The target is DNA transformation protein.

Target sequence: MQLEFFVDTLNKHTTLETLTIRSVFGGKGILSQGIMFALIKGDKLYVRAVNSHYKQSFDALDYKPYESNWHSLTRNYPGLTNYYEIPSDLACHTLHIATLCGDIWDAAVEQQRIKATPTRIKDLPNMQYKTERMLRKAGITSIEELRQTGPVDAYRAICQQQQKHPGATLLYSIAGALEGIHWSIIPDTVKKTLSIEAGVDSAIV

Starting binder: SSSEKIKFLKKLLKKAAKYAKRILKELIKSGGASPQERKDALRFLRLIASLILAILSALEELEEEKKKS

In silico complex, binder last:
């Protein structure tokens, strides 16, 4: 598979935005919108098994996983173990290649979207494992519960549980987490309102 | 060799047909298939159909080349 022919095929038969090329360990990685979905090395085309469905399909068709010698030369790199060689007898069949690559890229976009959705409190902005633990001890174990509770009541619940007076920065951290922003960029007027509602001295310098 | 390529493509065609049958059986079975699962099955059936068409085209080209030699 020649790089120019592959790019021309995708430009003609897919709706993928401008393709970019990146050197990847002796080959050419092909990307659209920063997401890699194919690799050309030598005359061979490799495509990304984005999820278990693609892996199962390629295994059922006995397609070769990316060469194990790649691992010995470049050390084990998990991102490259998810690539499968397209048989050379099929690499010239433009409609199949375009359909496959378009579907793979769409699946990669969806996977990235799912991974970017936070699932635990510690995965929110300003949050750490320790903060998640404090909230859990106060009876708040999910993002949904935290959102329903709100930052002021969550802060108060931690204060009741710990008997120690945590600083207002914790209050602002929870508020920023729920808004998807770093606590330090919360406007000072909002920080004052939160502190008044929570009954805590403002940490504003 | 053309003969080795033809043998490979015929084997691949059998594998593709077998895998398509398996996906179709899962799609036809009512019960438990979510809307997303049905959408995924149809996507992979479409991919396998495009593969079968590519294999048939490749076989036709190779058989034509054998007749000319």
């Amino acid at each position: 598979m020649q790089l120019e022919f592959f790019v021309d095929t995708l430009n003609k038969h897919t709706t993928l935005e401008t393709l970019t090329i990146r050197s990847v360990f002796g080959g050419k990685g092909i990307l659209s919108q920063g997401i890699m979905f194919a690799l050309i090395k030598g005359d061979k085309l490799y495509v990304r098994a984005v999820n278990s469905h693609y892996k199962q399909s390629f295994d059922a068709l006995d397609y070769k996983p990316y060469e194990s010698n790649w691992h010995s030369l470049t050390r084990n790199y998990p991102g490259l173990t998810n690539y499968y060689e397209i048989p050379s007898d099929l690499a010239c069949h433009t409609l199949h290649i375009a359909t496959l690559c378009g579907d793979i890229w769409d699946a990669a976009v969806e996977q990235q979207r799912i991974k970017a959705t936070p699932t635990r409190i510690k995965d929110l902005p300003n949050m750490q494992y320790k903060t998640e633990r404090m909230l859990r001890k106060a009876g708040i174990t999910s993002i949904e519960e935290l959102r329903q509770t709100g930052p002021v009541d969550a802060y108060r619940a931690i204060c009741q549980q710990q008997q120690k007076h945590p600083g207002a920065t914790l209050l602002y951290s929870i508020a920023g987490a729920l808004e998807g922003i770093h606590w330090s960029i919360i406007p000072d007027t909002v920080k004052k309102t939160l502190s008044i509602e929570a009954g805590v001295d403002s940490a504003i310098v | 060799s053309s003969s080795e390529k033809i043998k490979f493509l015929k084997k691949l065609l059998k594998k593709a047909a077998k895998y398509a049958k398996r996906i179709l059986k899962e799609l036809i079975k009512s019960g438990g298939a979510s809307p997303q699962e049905r959408k995924d099955a149809l996507r992979f059936l479409r991919l396998i159909a495009s593969l079968i068409l590519a294999i048939l085209s490749a076989l036709e080209e190779l058989e034509e080349e054998k007749k000319k030699s």

Every structure and binding effect described here is predicted by computation, and none has been measured.

## Round 1

What happens with proline in place of the binder's Ala16 and lysine in place of Arg43? The pair is predicted to diminish binding sharply. Ala16 grazed the target's Leu61 and Arg43 lay against its Asp103, but the variant finds no reliable placement. Proline probably disrupts the first helix, though neither mutation is tested alone.

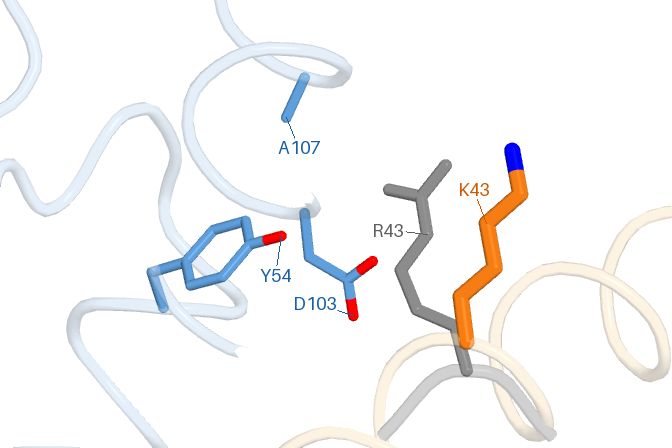
Lysine in place of Arg43, overlaid on the parent's pose near Tyr54, Asp103 and Ala107, with the old side chain gray, the new orange and target residues blue. Throughout, dashed lines are the polar contacts of just the one model drawn; a bond that most other predictions lack is treated as absent in the text.

## Round 2

How does tryptophan fare in place of Phe8? It is computed to be unfavorable. The larger ring keeps the target's Pro87 and adds Asp89, which also forms a salt bridge with binder Lys5. Elsewhere, binder Lys15 and Leu47 lose some packing, perhaps because the bulk shifts the binder.

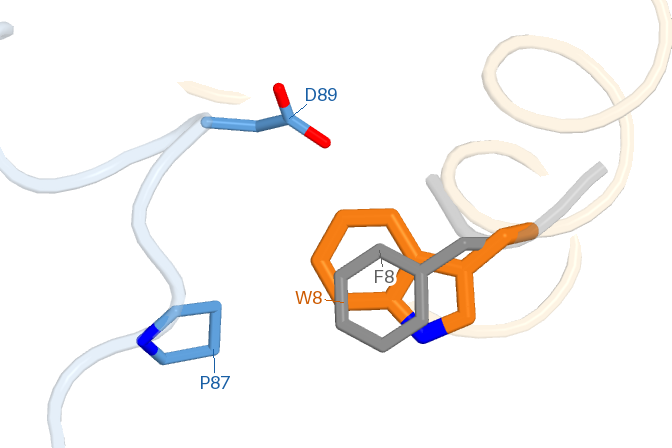
Tryptophan in place of Phe8, with target Pro87 and Asp89.

## Round 3

What about proline in place of Leu12, with leucine in place of Ile48? The predicted loss is large. Leu12 nestled against the target's Leu61 and Leu90, and Ile48 brushed Leu61; now no convincing complex emerges. Proline, which cannot donate a helical backbone hydrogen bond, is the likelier culprit.

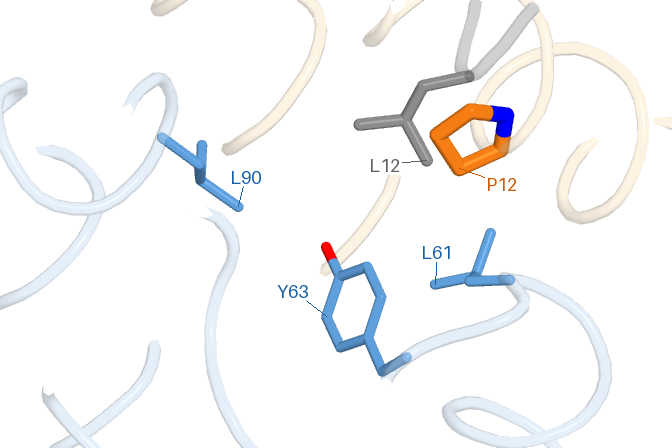
Proline in place of Leu12, with target Leu61, Tyr63 and Leu90.

## Round 4

What follows from threonine in place of Ala54 and asparagine in place of Ala58? This is a much poorer predicted binder. Thr54 still touches the target's His93 and His96, and Asn58 hydrogen-bonds to His93, but binder Leu51 loses its backbone hydrogen bond to His96. Crowding near the histidines may outweigh the new bond.

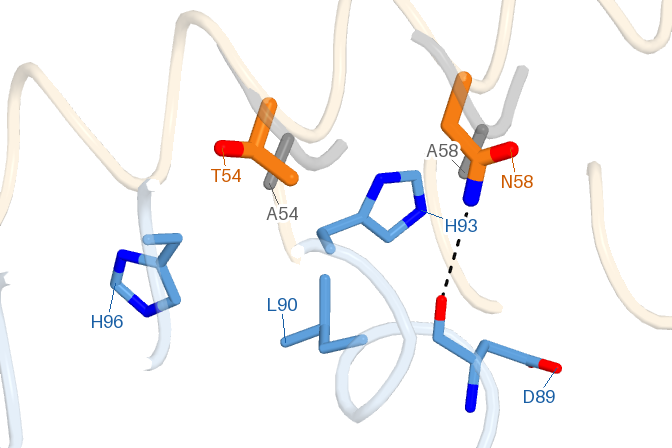
Threonine in place of Ala54 and asparagine in place of Ala58, with target Asp89, Leu90, His93 and His96.

## Round 5

How do tyrosine in place of Phe8 and valine in place of Phe44 affect things? Together they are predicted to be harmful. Tyr8 keeps the target's Pro87, but where Phe44 covered its His53, Tyr54 and Ser57, valine reaches only His53. Salt bridges gained elsewhere apparently cannot make up for lost packing.

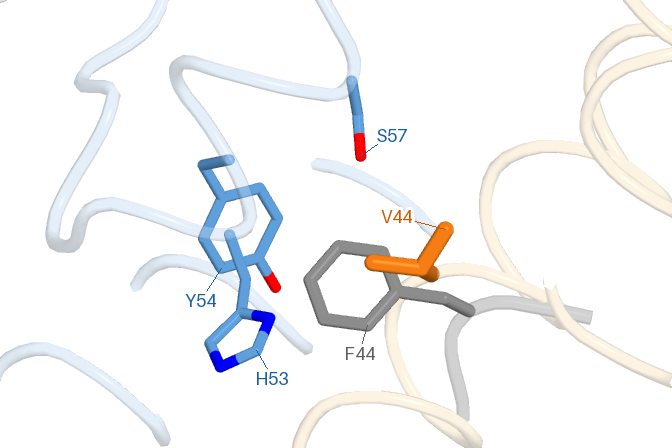
Valine in place of Phe44, with target His53, Tyr54 and Ser57.

## Round 6

And aspartate in place of Phe44, by itself? The mutation is predicted to diminish binding. Aspartate hydrogen-bonds to the target's His53 but, like valine, leaves Tyr54 and Ser57 uncovered. This patch seems to prefer a broad ring to a short side chain.

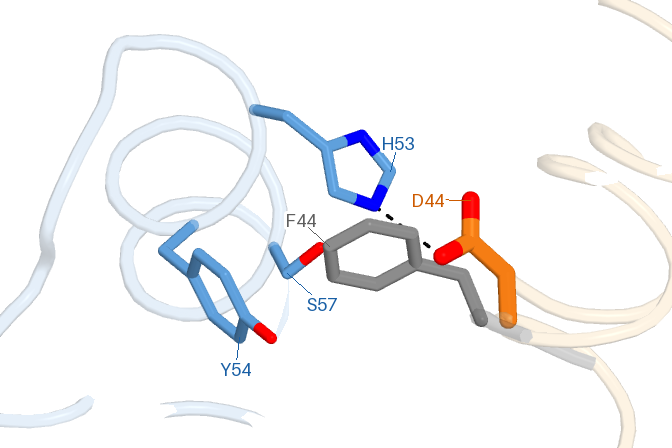
Aspartate in place of Phe44, with target His53, Tyr54 and Ser57.

## Round 7

What comes of phenylalanine in place of Leu12 and asparagine in place of Glu61? The combination is computed to be strongly unfavorable, and its position on the target is uncertain. Binder Glu61 only skimmed the target's His93, so suspicion falls on fitting a rigid ring into Leu12's space.

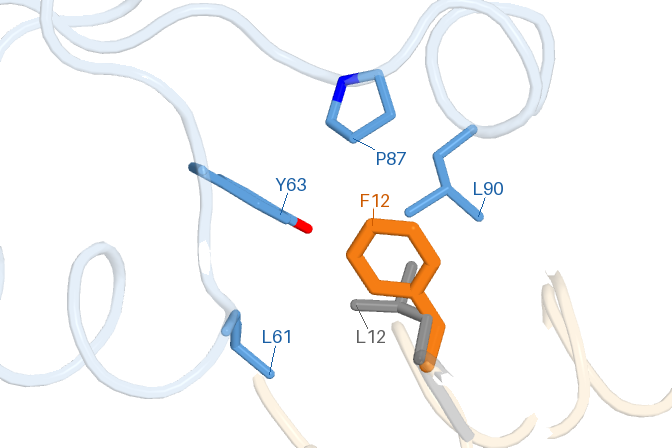
Phenylalanine in place of Leu12, with target Leu61, Tyr63, Pro87 and Leu90.

## Round 8

What if phenylalanine goes in place of Leu47 and alanine in place of Lys67? Predicted binding is about unchanged, and the parent stays. The ring keeps the target's Leu100 and exchanges Thr99 and Asp103 for Phe58, Leu61 and His96, apparently an even trade. Binder position 67 has no lasting contact either way.

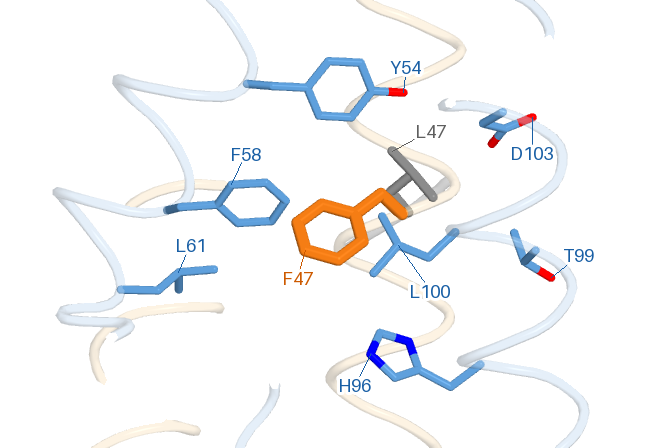
Phenylalanine in place of Leu47, with target Tyr54, Phe58, Leu61, His96, Thr99, Leu100 and Asp103.

## Round 9

What does tryptophan do in place of Leu12? It brings a large predicted loss. It keeps the target's Leu61 and Leu90 and spreads onto Asp62, Tyr63 and Pro87, while binder Lys5 slips off Asp89. Touching more need not mean fitting better: as with phenylalanine, the ring may be too bulky.

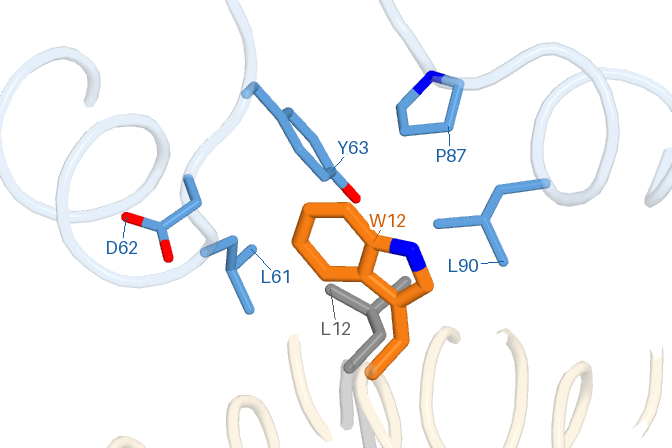
Tryptophan in place of Leu12, with target Leu61, Asp62, Tyr63, Pro87 and Leu90.

## Round 10

How does phenylalanine in place of Leu47 behave alongside asparagine in place of Ala54? The pair is predicted to be very harmful. Phe47 sits as in round 8, where it was tolerated, which points to Asn54. Asparagine hydrogen-bonds to the target's His93, but binder Leu51 loses its backbone bond to His96, as it did with Thr54.

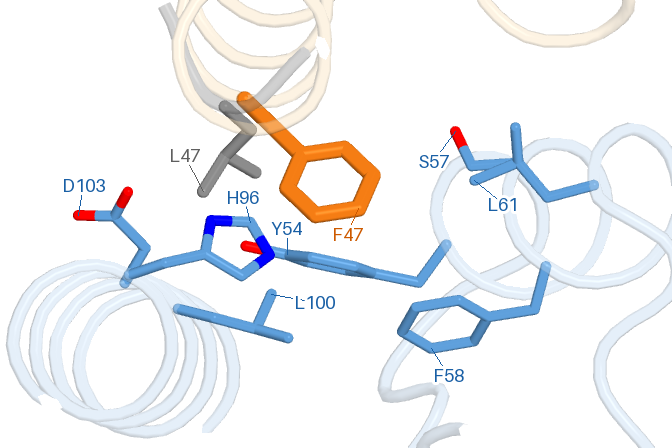
Phenylalanine in place of Leu47, with target Tyr54, Ser57, Phe58, Leu61, His96, Leu100 and Asp103.

## Round 11

What is the effect of isoleucine in place of Ala58? It is predicted to boost binding, and this design becomes the parent. Alanine hardly reached the target's Asp89 and His93, whereas isoleucine rests against Leu90 and His93, plausibly filling a hydrophobic gap. Binder Arg43 also gains a salt bridge to the target's Asp103.

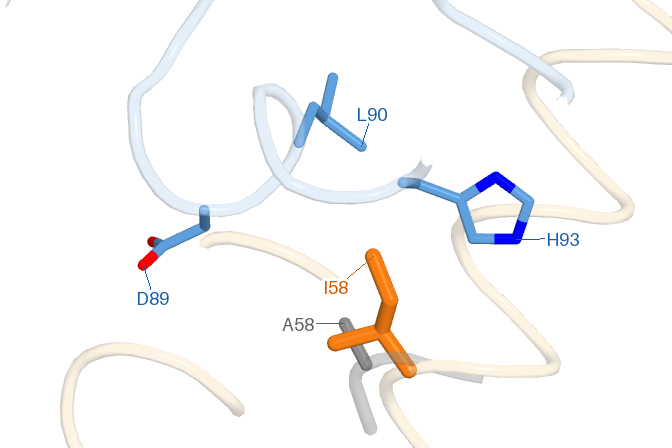
Isoleucine in place of Ala58, with target Asp89, Leu90 and His93.

## Round 12

What about serine in place of Ala54? The result is a poorer predicted binder. Serine hydrogen-bonds to the backbone of the target's His96 but gives up alanine's packing against His93 and His96. Taken with threonine and asparagine, this suggests a site for a small nonpolar group.

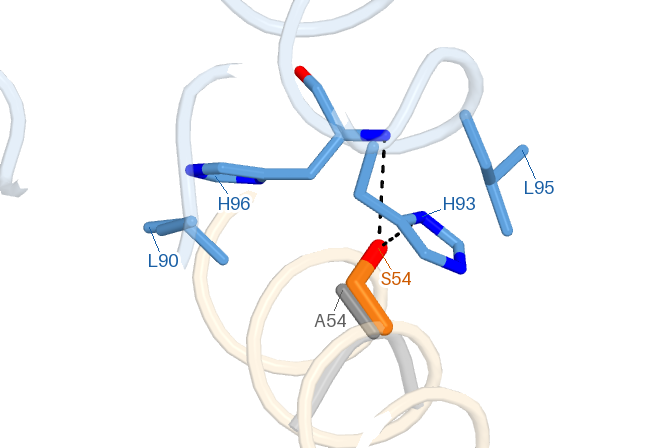
Serine in place of Ala54, with target Leu90, His93, Leu95 and His96.

## Round 13

How does the binder take tyrosine in place of Lys15 and phenylalanine in place of Ile58? Predicted binding falls steeply, and no dependable pose remains. Tyrosine cannot reproduce lysine's salt bridge to the target's Asp62, and phenylalanine may overfill the space beside its Leu90 and His93. Either could be responsible.

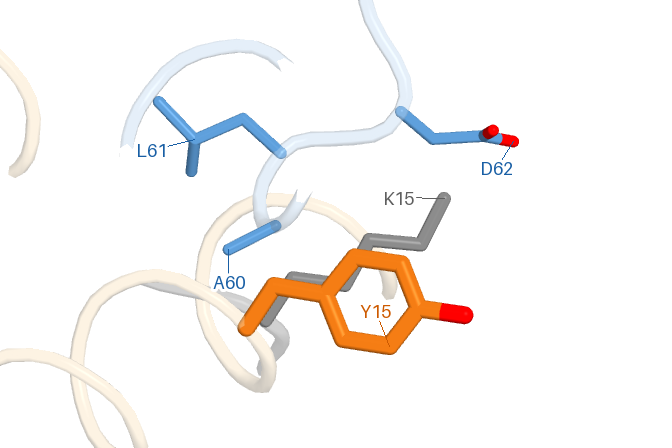
Tyrosine in place of Lys15, with target Ala60, Leu61 and Asp62.

## Round 14

What results from asparagine in place of Lys5 and tyrosine in place of Leu47? They are computed to be highly unfavorable. Asn5 still meets the target's Asp89, but without a complementary charge. Tyr47 keeps Leu100 while losing Thr99 and Asp103, and binder Tyr19 and Arg43 lose hydrogen bonds. Since phenylalanine was tolerated, the hydroxyl may be unwelcome, though Asn5 clouds that inference.

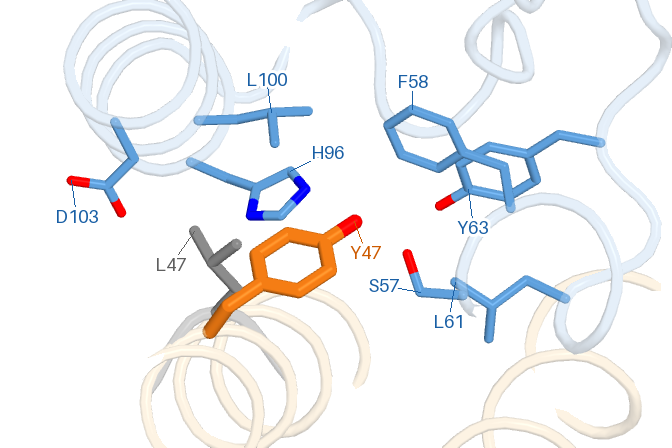
Tyrosine in place of Leu47, with target Ser57, Phe58, Leu61, Tyr63, His96, Leu100 and Asp103.

## Round 15

And asparagine in place of Lys5 with alanine in place of Leu47? Again the predicted loss is large. Alanine withdraws from the target's Thr99 and Leu100 and scarcely meets Asp103, probably leaving a cavity. The same hydrogen bonds disappear as in round 14, so the shared Asn5 may also contribute.

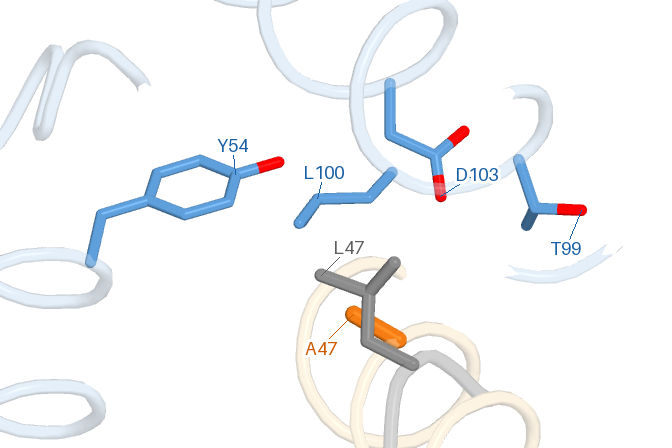
Alanine in place of Leu47, with target Tyr54, Thr99, Leu100 and Asp103.

## Round 16

What happens with asparagine in place of Asp40 and phenylalanine in place of Ile48? The pair gives a predicted gain and is carried forward. Position 40 still only brushes the target's His53, while Phe48 lies against Ser57 and Leu61, which isoleucine scarcely reached. That added packing is the likelier cause, despite binder Tyr19 losing its hydrogen bond to target Ser57, but the mutations are not tested separately.

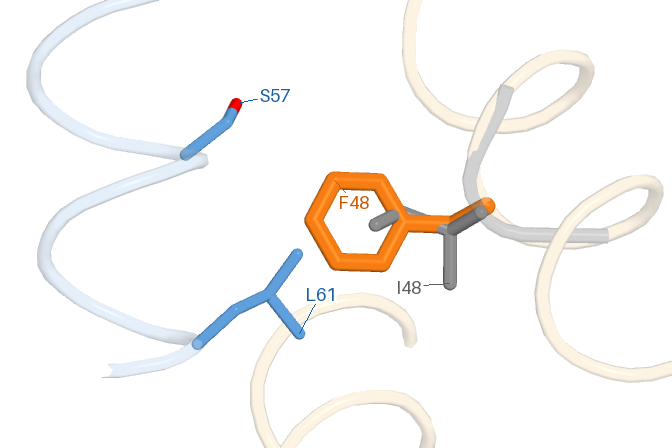
Phenylalanine in place of Ile48, with target Ser57 and Leu61.

## Round 17

How does glutamate fare in place of the binder's Ser57? It is predicted to be harmless but no help, so the parent stays. A glancing contact with the target's His93 becomes a hydrogen bond, which may be worth little where water competes for it.

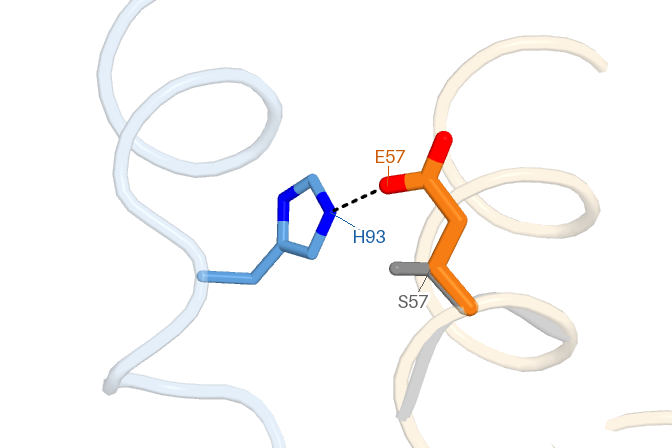
Glutamate in place of binder Ser57, with target His93.

## Round 18

What about arginine in place of Lys39? Predicted binding holds roughly steady, and the mutation is not kept. Both side chains are positive, and neither makes persistent contact with the target.

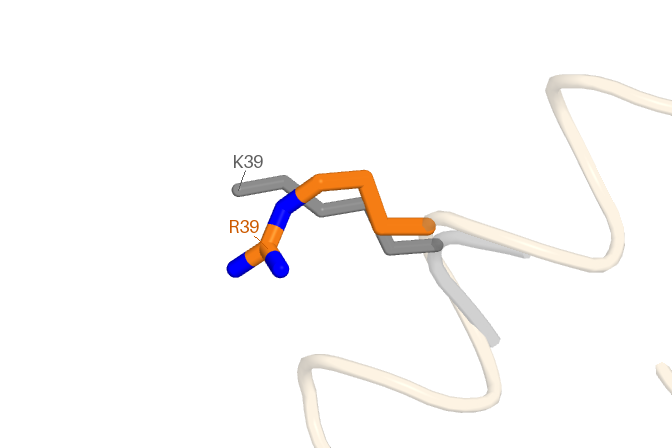
Arginine in place of Lys39, with no target residue close enough to show.

## What the target wants

The best design comes from round 16 and carries Asn40, Phe48 and Ile58. It is a far better predicted binder than the start, with a confidently modelled interface.

Final binder: SSSEKIKFLKKLLKKAAKYAKRILKELIKSGGASPQERKNALRFLRLFASLILAILSILEELEEEKKKS

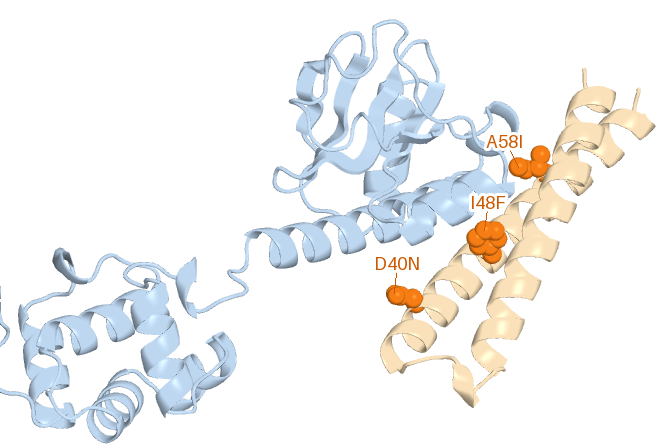
The final complex, with the target pale blue, the binder pale orange and the side chains that differ from the start as orange spheres.

The predictions favor well-fitted nonpolar packing around the target's Leu61, Leu90 and Leu100. On the binder, that means leucine at 12, leucine or phenylalanine at 47, isoleucine at 58 and probably phenylalanine at 48, alongside the unvaried Leu51. Phenylalanine suits position 8, against target Pro87, and position 44, against His53, Tyr54 and Ser57. Position 54 is best left as alanine beside the target's His93 and His96.

Around this core, binder Lys5, Lys15 and Arg43 face the target's Asp89, Asp62 and Asp103. Keeping them looks prudent, although none was changed alone.

The predictions argue against proline within the first helix, aromatic rings at 12, tryptophan at 8, short side chains at 44 and probably 47, and polar ones at 54. On this surface, a new hydrogen bond is not expected to repay lost packing.